The target is a DUF1491 family protein.

Target sequence: MSRLKSAIWVAAYLRRCQTEGVFGAVRRRGAEEAGAVFVKVALLDGTAMLYTPAPQSAYDESRPVDRVFAPSPPQPVEERKIEERLQKEISFDPDVWIVETEDKAGRHFLELAKA

Starting minibinder sequence: MKITLEEFLEIAKEKGLTVEKRESNYYVAFKLDSSSPESGTFYYDDALFKAELKDENGQAYDLLAFEYEGKIVFFLRKNFN

This is the structural model for those sequences.
Amino acid sequence: MSRLKSAIWVAAYLRRCQTEGVFGAVRRRGAEEAGAVFVKVALLDGTAMLYTPAPQSAYDESRPVDRVFAPSPPQPVEERKIEERLQKEISFDPDVWIVETEDKAGRHFLELAKA
Amino acid sequence: MKITLEEFLEIAKEKGLTVEKRESNYYVAFKLDSSSPESGTFYYDDALFKAELKDENGQAYDLLAFEYEGKIVFFLRKNFN
């Protein structure tokens, strides 16, 4: 089963956020077809979570999900540290998408990999 | 050209824009008869222009202008660089 184009996935994800009343924006446009997607969720207390693409081994082949994420690090950290991490990710792979949302409760609406 | 956040807000009032401060890293300025912008409509790469502002305490913000539902909307986002 083929995955959605990254551009389409990102648009659909942000529309889901809109429906839930969660503000989000595309901080950086990546490669349209297959750019990796990173999702930063700001908690509005000076910290943020970063959700990174999960490795393919974390996907359940019997379950039809398009993209699976993992928190990295597993806890909120200062937003400046997330922004530094994202700059490094962009340096390694300039095709990446950066999506930023905001929610005090940390709602993310992502499928997460199992630990 | 650099202006301060306070100077931008004063100009916005003079131009008849409503400035909405949200519980967010973003401030929003829009026309008085506009509804608030919705999530998913803003791509940084699509901004009509970008500028940097600083507040009285030196906190930097990115000022971004977008077209939204036929109107110009300004976003101010805290800069964490």

All structures and binding effects here are computed, not measured, and may be mistaken.

## Trial 1: E23G

The first substitution, E23G, removed a binder loop glutamate that formed a salt bridge with target K104. It was predicted to stabilize the complex greatly relative to the starting design.

G23 only grazed target L44, but binder S24 gained a hydrogen bond to target E79, and binder Y27 settled against target E102. Glycine's flexibility may have let the loop place these neighbours better. This variant became the reference, meaning the best design so far, on which the next trial was built and against which it was judged.

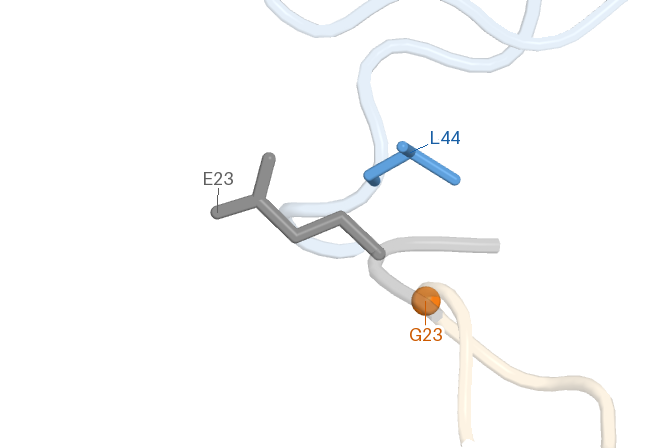
E23G beside target L44, with the old binder laid onto the new pose; the old side chain is gray, the new one orange and the target residue blue. Throughout, dashed lines are the polar contacts of just the one model drawn; only those that persist from model to model count as bonds in the text.

## Trial 2: N25H and S39Y

N25H changed a binder strand residue in light contact with target E100 and E102, while S39Y changed a helix residue whose backbone hydrogen-bonded to target Q18. Together they made the modelled interaction much weaker.

H25 lay against target E79 and hydrogen-bonded to it, and Y39 met target F23. These added contacts did not explain the loss. Either ring might have been too bulky for its site, and neither substitution was kept.

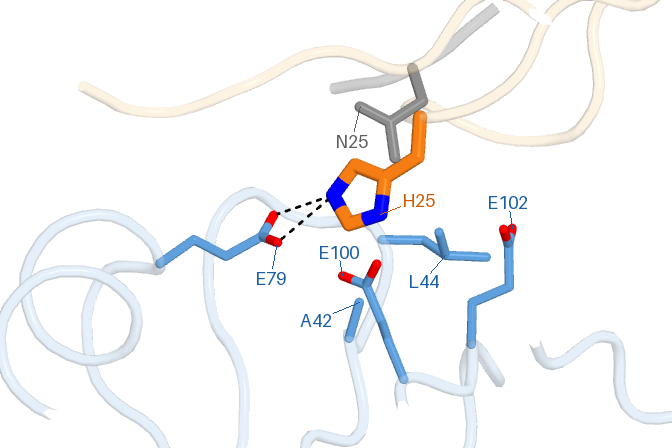
N25H with target A42, L44, E79, E100 and E102.

## Trial 3: F80Y

Near the binder's C-terminus, F80 rested on target helix residues E79, R80 and E83, with a backbone hydrogen bond to R80. F80Y, which added a hydroxyl to the ring, was predicted to stabilize the complex.

Y80 covered the same residues, and its hydroxyl plausibly suited that charged surface. Elsewhere, binder R22 gained contact with target E102, as did binder E38 and S39 with target Q18, while binder Y27 let go of target F23 and E102. F80Y joined the reference.

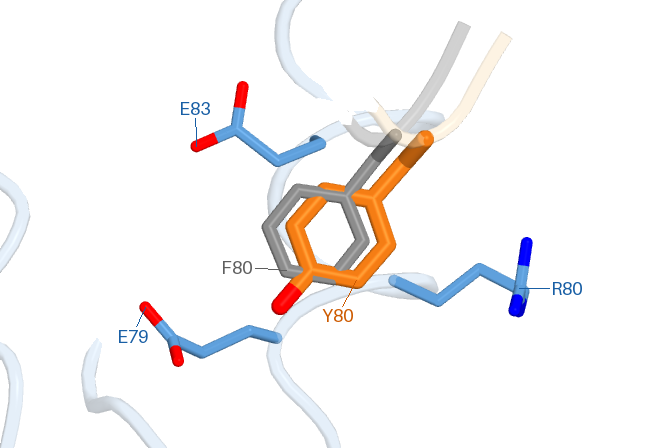
F80Y with target E79, R80 and E83.

## Trial 4: E38V and Y80W

This trial combined E38V, at a binder helix position touching target Q18, with Y80W, at the ring lying on target E79, R80 and E83. The modelled interaction became far weaker, and the reference stayed as it was.

W80 kept those partners, but V38 merely brushed target F23, and binder S39 lost its contacts with target Q18. A loosened hold on Q18, valine's poor fit to helices or tryptophan's bulk could each have contributed.

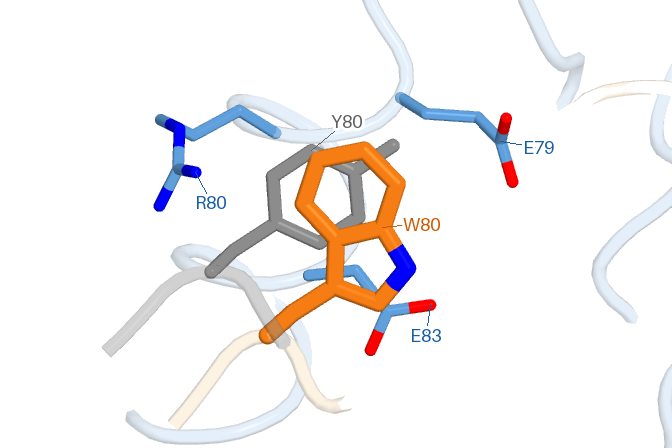
Y80W with target E79, R80 and E83.

## Trial 5: E38L and Y80T

E38L and Y80T replaced the same binder residues, the glutamate against target Q18 and the tyrosine against target E79, R80 and E83. The pair was predicted to destabilize the complex severely and was dropped.

Only marginal contacts remained at these positions, from L38 to target F23 and from T80 to target E83. Binder S24 also lost its hydrogen bond to target E79. Threonine was probably too short to cover the target helix, although its effect could not be separated from that of E38L.

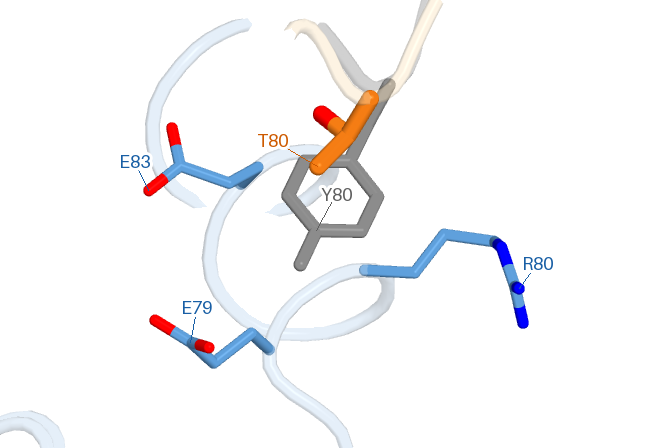
Y80T with target E79, R80 and E83.

## Trial 6: F75R

Binder F75, on a strand, made an aromatic contact with target F23. With F75R, the modelled interaction got weaker.

R75 still reached F23 and added a salt bridge to target E102, while binder R22 lost its contact with that glutamate. The new charge pair apparently did not make up for replacing a hydrophobic ring beside F23, so the reference retained F75.

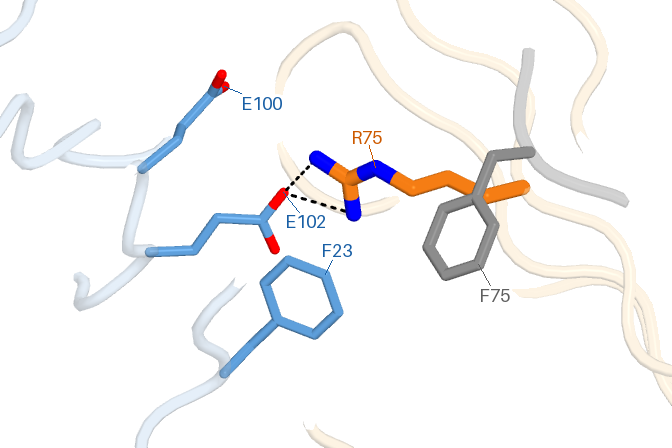
F75R with target F23, E100 and E102.

## Trial 7: G23M

G23M restored a long side chain to the binder loop, where glycine had scarcely reached target L44. It was predicted to destabilize the complex by a wide margin.

M23 made fuller contact with L44, but binder R22 came away from target E102 and binder E38 from target Q18. Since glutamate and methionine both fared much worse than glycine, this position probably needed smallness or backbone freedom more than a contact of its own. G23 stayed.

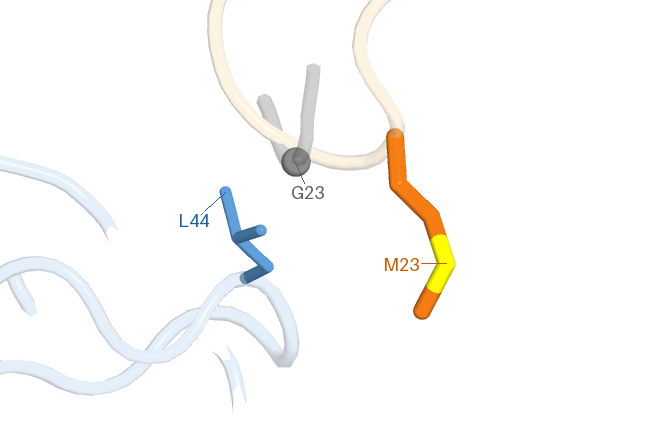
G23M with target L44.

## Trial 8: Y43D

The binder loop residue Y43 lay across target V26 and R29, and Y43D exchanged its ring for a short acid. The result was a much weaker modelled interaction.

D43 touched both residues and formed a salt bridge with R29, but the backbone hydrogen bond between binder G40 and target G24 disappeared. Aspartate was likely a poor cover for hydrophobic V26 and may have seated the loop less well. It was not carried forward.

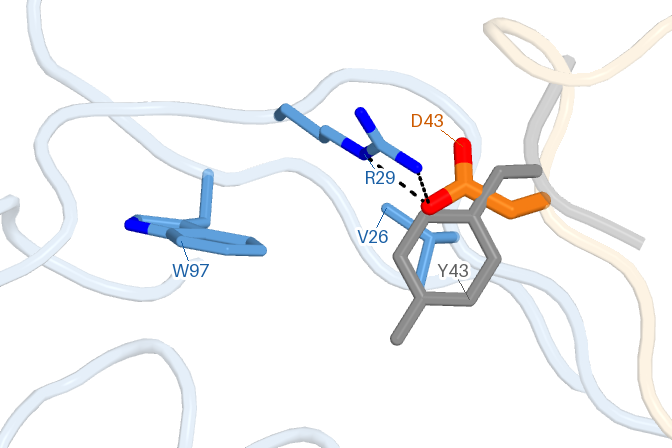
Y43D with target V26, R29 and W97.

## Trial 9: Y44I

Y44I altered a binder loop residue that leaned on target A25 and R27 and shared a backbone hydrogen bond with target V26. The substitution was predicted to destabilize the complex strongly, leaving the reference unchanged.

I44 preserved the backbone bond and the R27 contact but no longer covered A25. A branched aliphatic side chain seemingly could not span this target strand as a flat ring did.

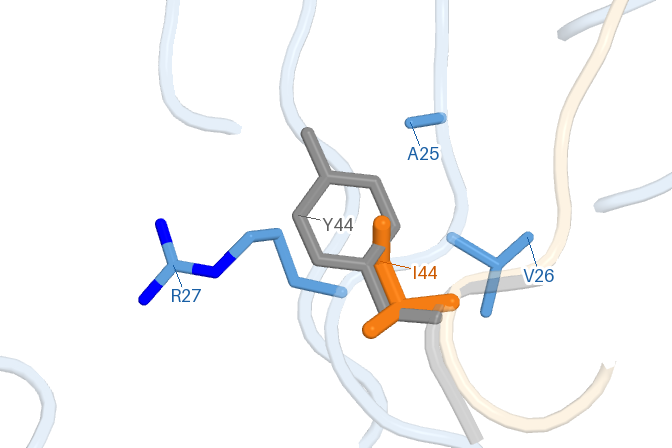
Y44I with target A25, V26 and R27.

## Trial 10: P37L and S39D

P37L and S39D both fell in the binder's second helix. P37 had skimmed target Q18 and F23. S39 had touched target L14, C17, Q18 and F23, with hydrogen bonds to Q18 and to the backbone of target V22 and G24. The modelled interaction got stronger.

L37 packed against F23, whereas D39 kept only a faint contact with Q18. Binder Y27 regained target F23 and E102. Better hydrophobic cover of F23 may have outweighed the serine's lost contacts, though neither substitution was tested alone. Both entered the reference.

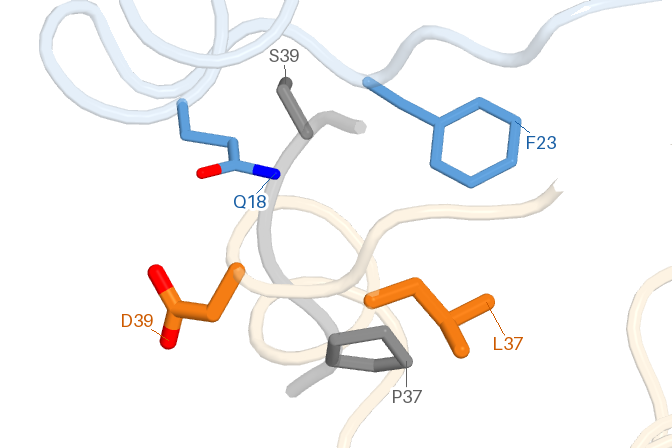
S39D and P37L with target Q18 and F23, the old binder laid onto the new pose.

## Trial 11: G40W and Y80K

G40W replaced a binder loop glycine whose backbone hydrogen-bonded to target Q18. Y80K replaced the ring that sat on target E79, R80 and E83 and by now hydrogen-bonded to E79 and R80. The combination was predicted to destabilize the complex greatly and was discarded.

The binder could not be placed reliably, so no new contacts could be read. Tryptophan might have crowded the loop, or lysine might have failed to replace the ring's broad surface.

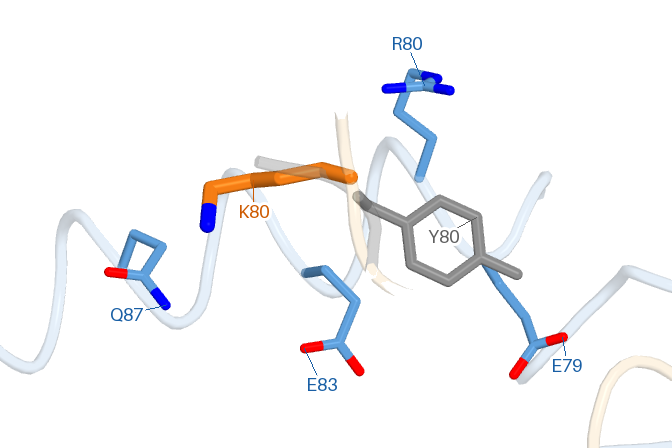
Y80K with target E79, R80, E83 and Q87, the variant laid onto the earlier design's pose.

## Trial 12: T41H and Y43W

Binder T41 hydrogen-bonded to target Q18, and binder Y43 rested on target V26 and R29. Enlarging both through T41H and Y43W made the modelled interaction weaker.

H41 maintained the bond to Q18, and W43 added target W97 to the tyrosine's partners. Binder G40 lost its backbone bond to Q18 as binder D39 gained one. The contacts offered no clear reason for the decline, and the pair was set aside.

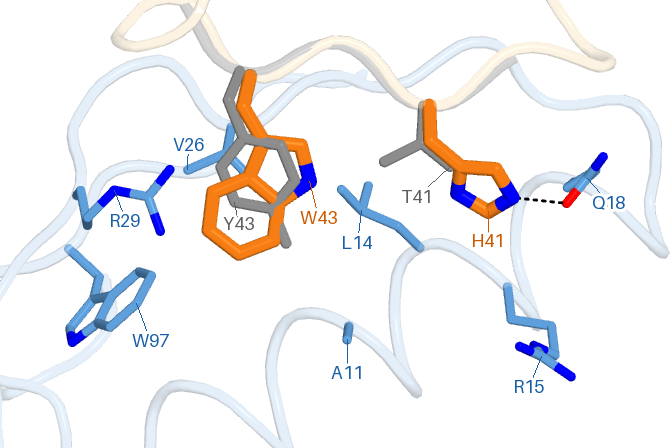
Y43W and T41H with target A11, L14, R15, Q18, V26, R29 and W97.

## Trial 13: R22K and D45Q

R22K changed a binder strand arginine that was salt-bridged to target E102. D45Q neutralized a binder loop aspartate that touched target R29 and hydrogen-bonded to its backbone. The two were predicted to destabilize the complex sharply.

No dependable bound arrangement emerged. Lysine keeps arginine's charge and glutamine remains polar, so reach and hydrogen-bond geometry may have mattered at either site, as may the lost negative charge. The reference kept R22 and D45.

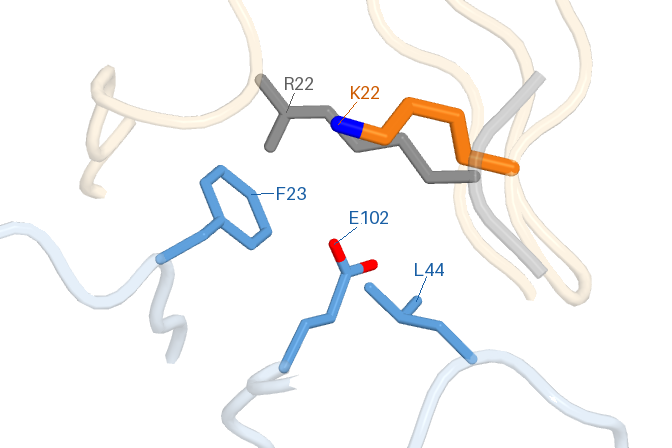
R22K with target F23, L44 and E102.

## Trial 14: Y27F

On the binder's second strand, Y27 contacted target F23 and E102 and hydrogen-bonded to the latter. When Y27F removed its hydroxyl, the modelled interaction got weaker.

F27 stayed against F23 but lost E102, and no other contacts changed. This pointed fairly directly to a useful bond between the hydroxyl and the target carboxylate. Y27 was retained.

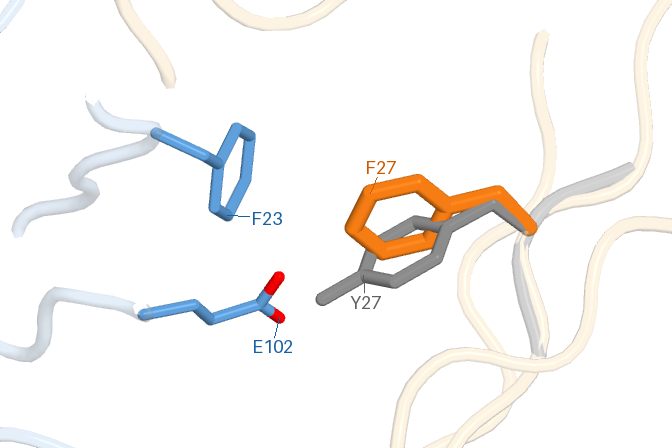
Y27F with target F23 and E102.

## Trial 15: F42L

F42L replaced a binder loop ring that pressed against target F23 while its backbone paired with that of target V26. A far weaker modelled interaction followed.

L42 held the backbone bond but touched target A25 instead of F23. Hydrogen bonds from binder T41 to target Q18 and from binder S24 to target E79 were also lost. The contact between the two rings probably helped anchor the loop, and F42 remained in the reference.

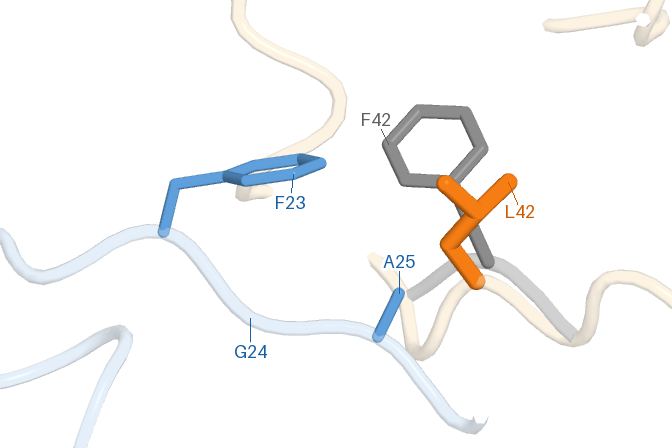
F42L with target F23, G24 and A25.

## Trial 16: S24R

Binder S24 made a hydrogen bond from its loop to target E79. S24R put a long, positive side chain there and was predicted to destabilize the complex heavily.

R24 touched target L44 and formed salt bridges with target E79, E100 and E102, but also approached the positive target K40. The binder shifted, and its R22 and Y27 lost their bonds to E102. Repulsion and the displacement of existing partners likely cost more than the new bridges supplied. S24 was kept.

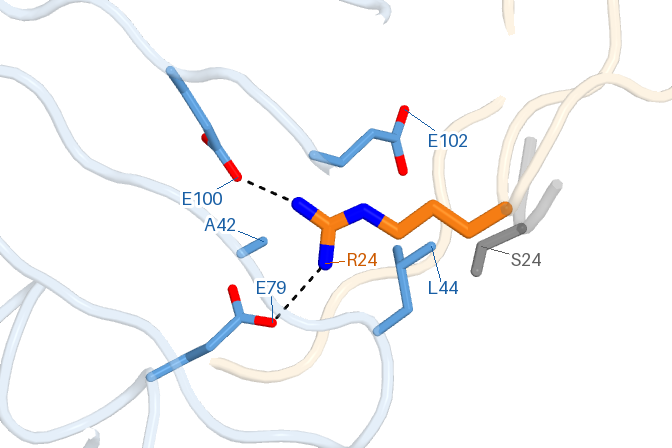
S24R with target A42, L44, E79, E100 and E102, the old binder laid onto the new pose.

## Trial 17: Y44F

Y44F took the hydroxyl off the binder residue that covered target A25 and R27 and bonded to the backbone of target V26. The modelled interaction was essentially unchanged.

F44 preserved all those contacts, although binder R77 lost its contact with target R27 and its salt bridge to target E83. Taken with Y44I, this suggested that the ring mattered here and the hydroxyl was dispensable. With no clear gain, the reference kept Y44.

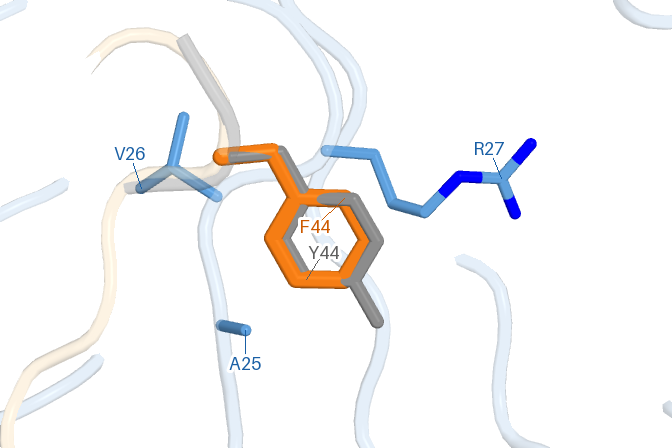
Y44F with target A25, V26 and R27.

## Trial 18: D45A

D45A removed the carboxylate of the binder residue that lay against target R29 and hydrogen-bonded to its backbone. This was predicted to destabilize the complex greatly, and it was not adopted.

The binder's position on the target became uncertain, as it had when D45Q accompanied R22K. A short acid able to accept a backbone hydrogen bond beside a positive residue therefore seemed important for securing this loop.

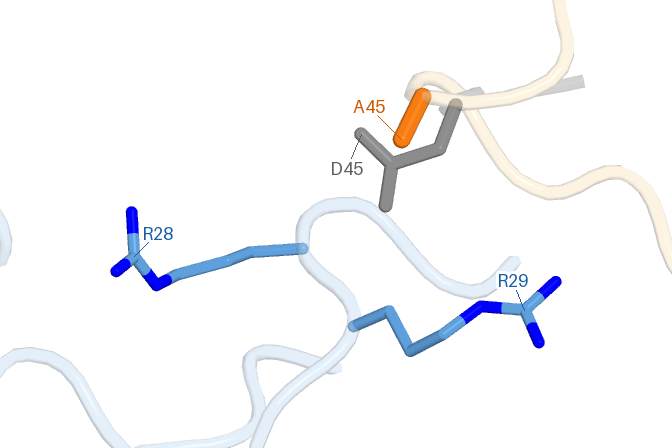
D45A with target R28 and R29.

## The final design

The best design overall came from trial 10 and carried E23G, P37L, S39D and F80Y. Its modelled interaction was much stronger than the starting design's, and its interface was predicted with confidence.

Final sequence: MKITLEEFLEIAKEKGLTVEKRGSNYYVAFKLDSSSLEDGTFYYDDALFKAELKDENGQAYDLLAFEYEGKIVFFLRKNYN

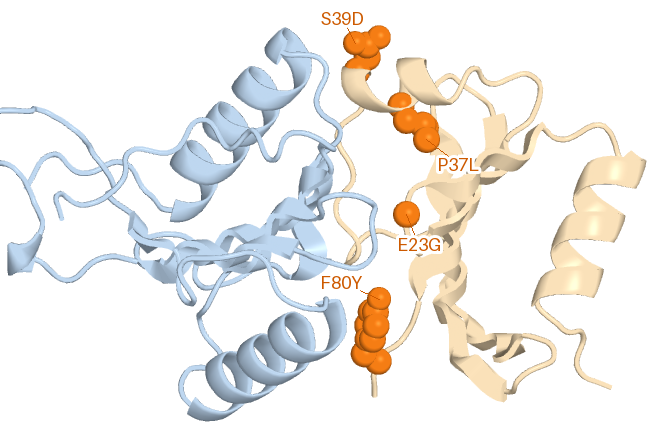
The final complex, with the target in pale blue, the binder in pale orange and the side chains that differ from the start as orange spheres.

## What this target wants from a binder

The predictions favored a binder loop running along the target strand, with backbone hydrogen bonds from F42 and Y44 to target V26. They preferred phenylalanine at binder position 42, tyrosine at 43, either ring at 44, and aspartate at 45 against target R29. Binder D46 also paired with R29 but was never varied.

Target F23 was best served by hydrophobic neighbours, namely binder Y27, F42 and F75, along with L37, which was tested only together with D39. At the target's acidic patch, the favored design met E102 with binder R22 and the Y27 hydroxyl, and met E79 with a small S24 next to a glycine at 23. Tyrosine was preferred at binder position 80, on the charged target helix, while the untested binder R77 bridged target E83 and E100.

The predictions argued against long side chains at binder positions 23 and 24, against trading interface rings for aliphatic or charged residues, and against removing the D45 carboxylate. Extra salt bridges from positions 24, 43 and 75 all came with weaker predicted binding, so a new charge pair was no reason to give up an existing fit.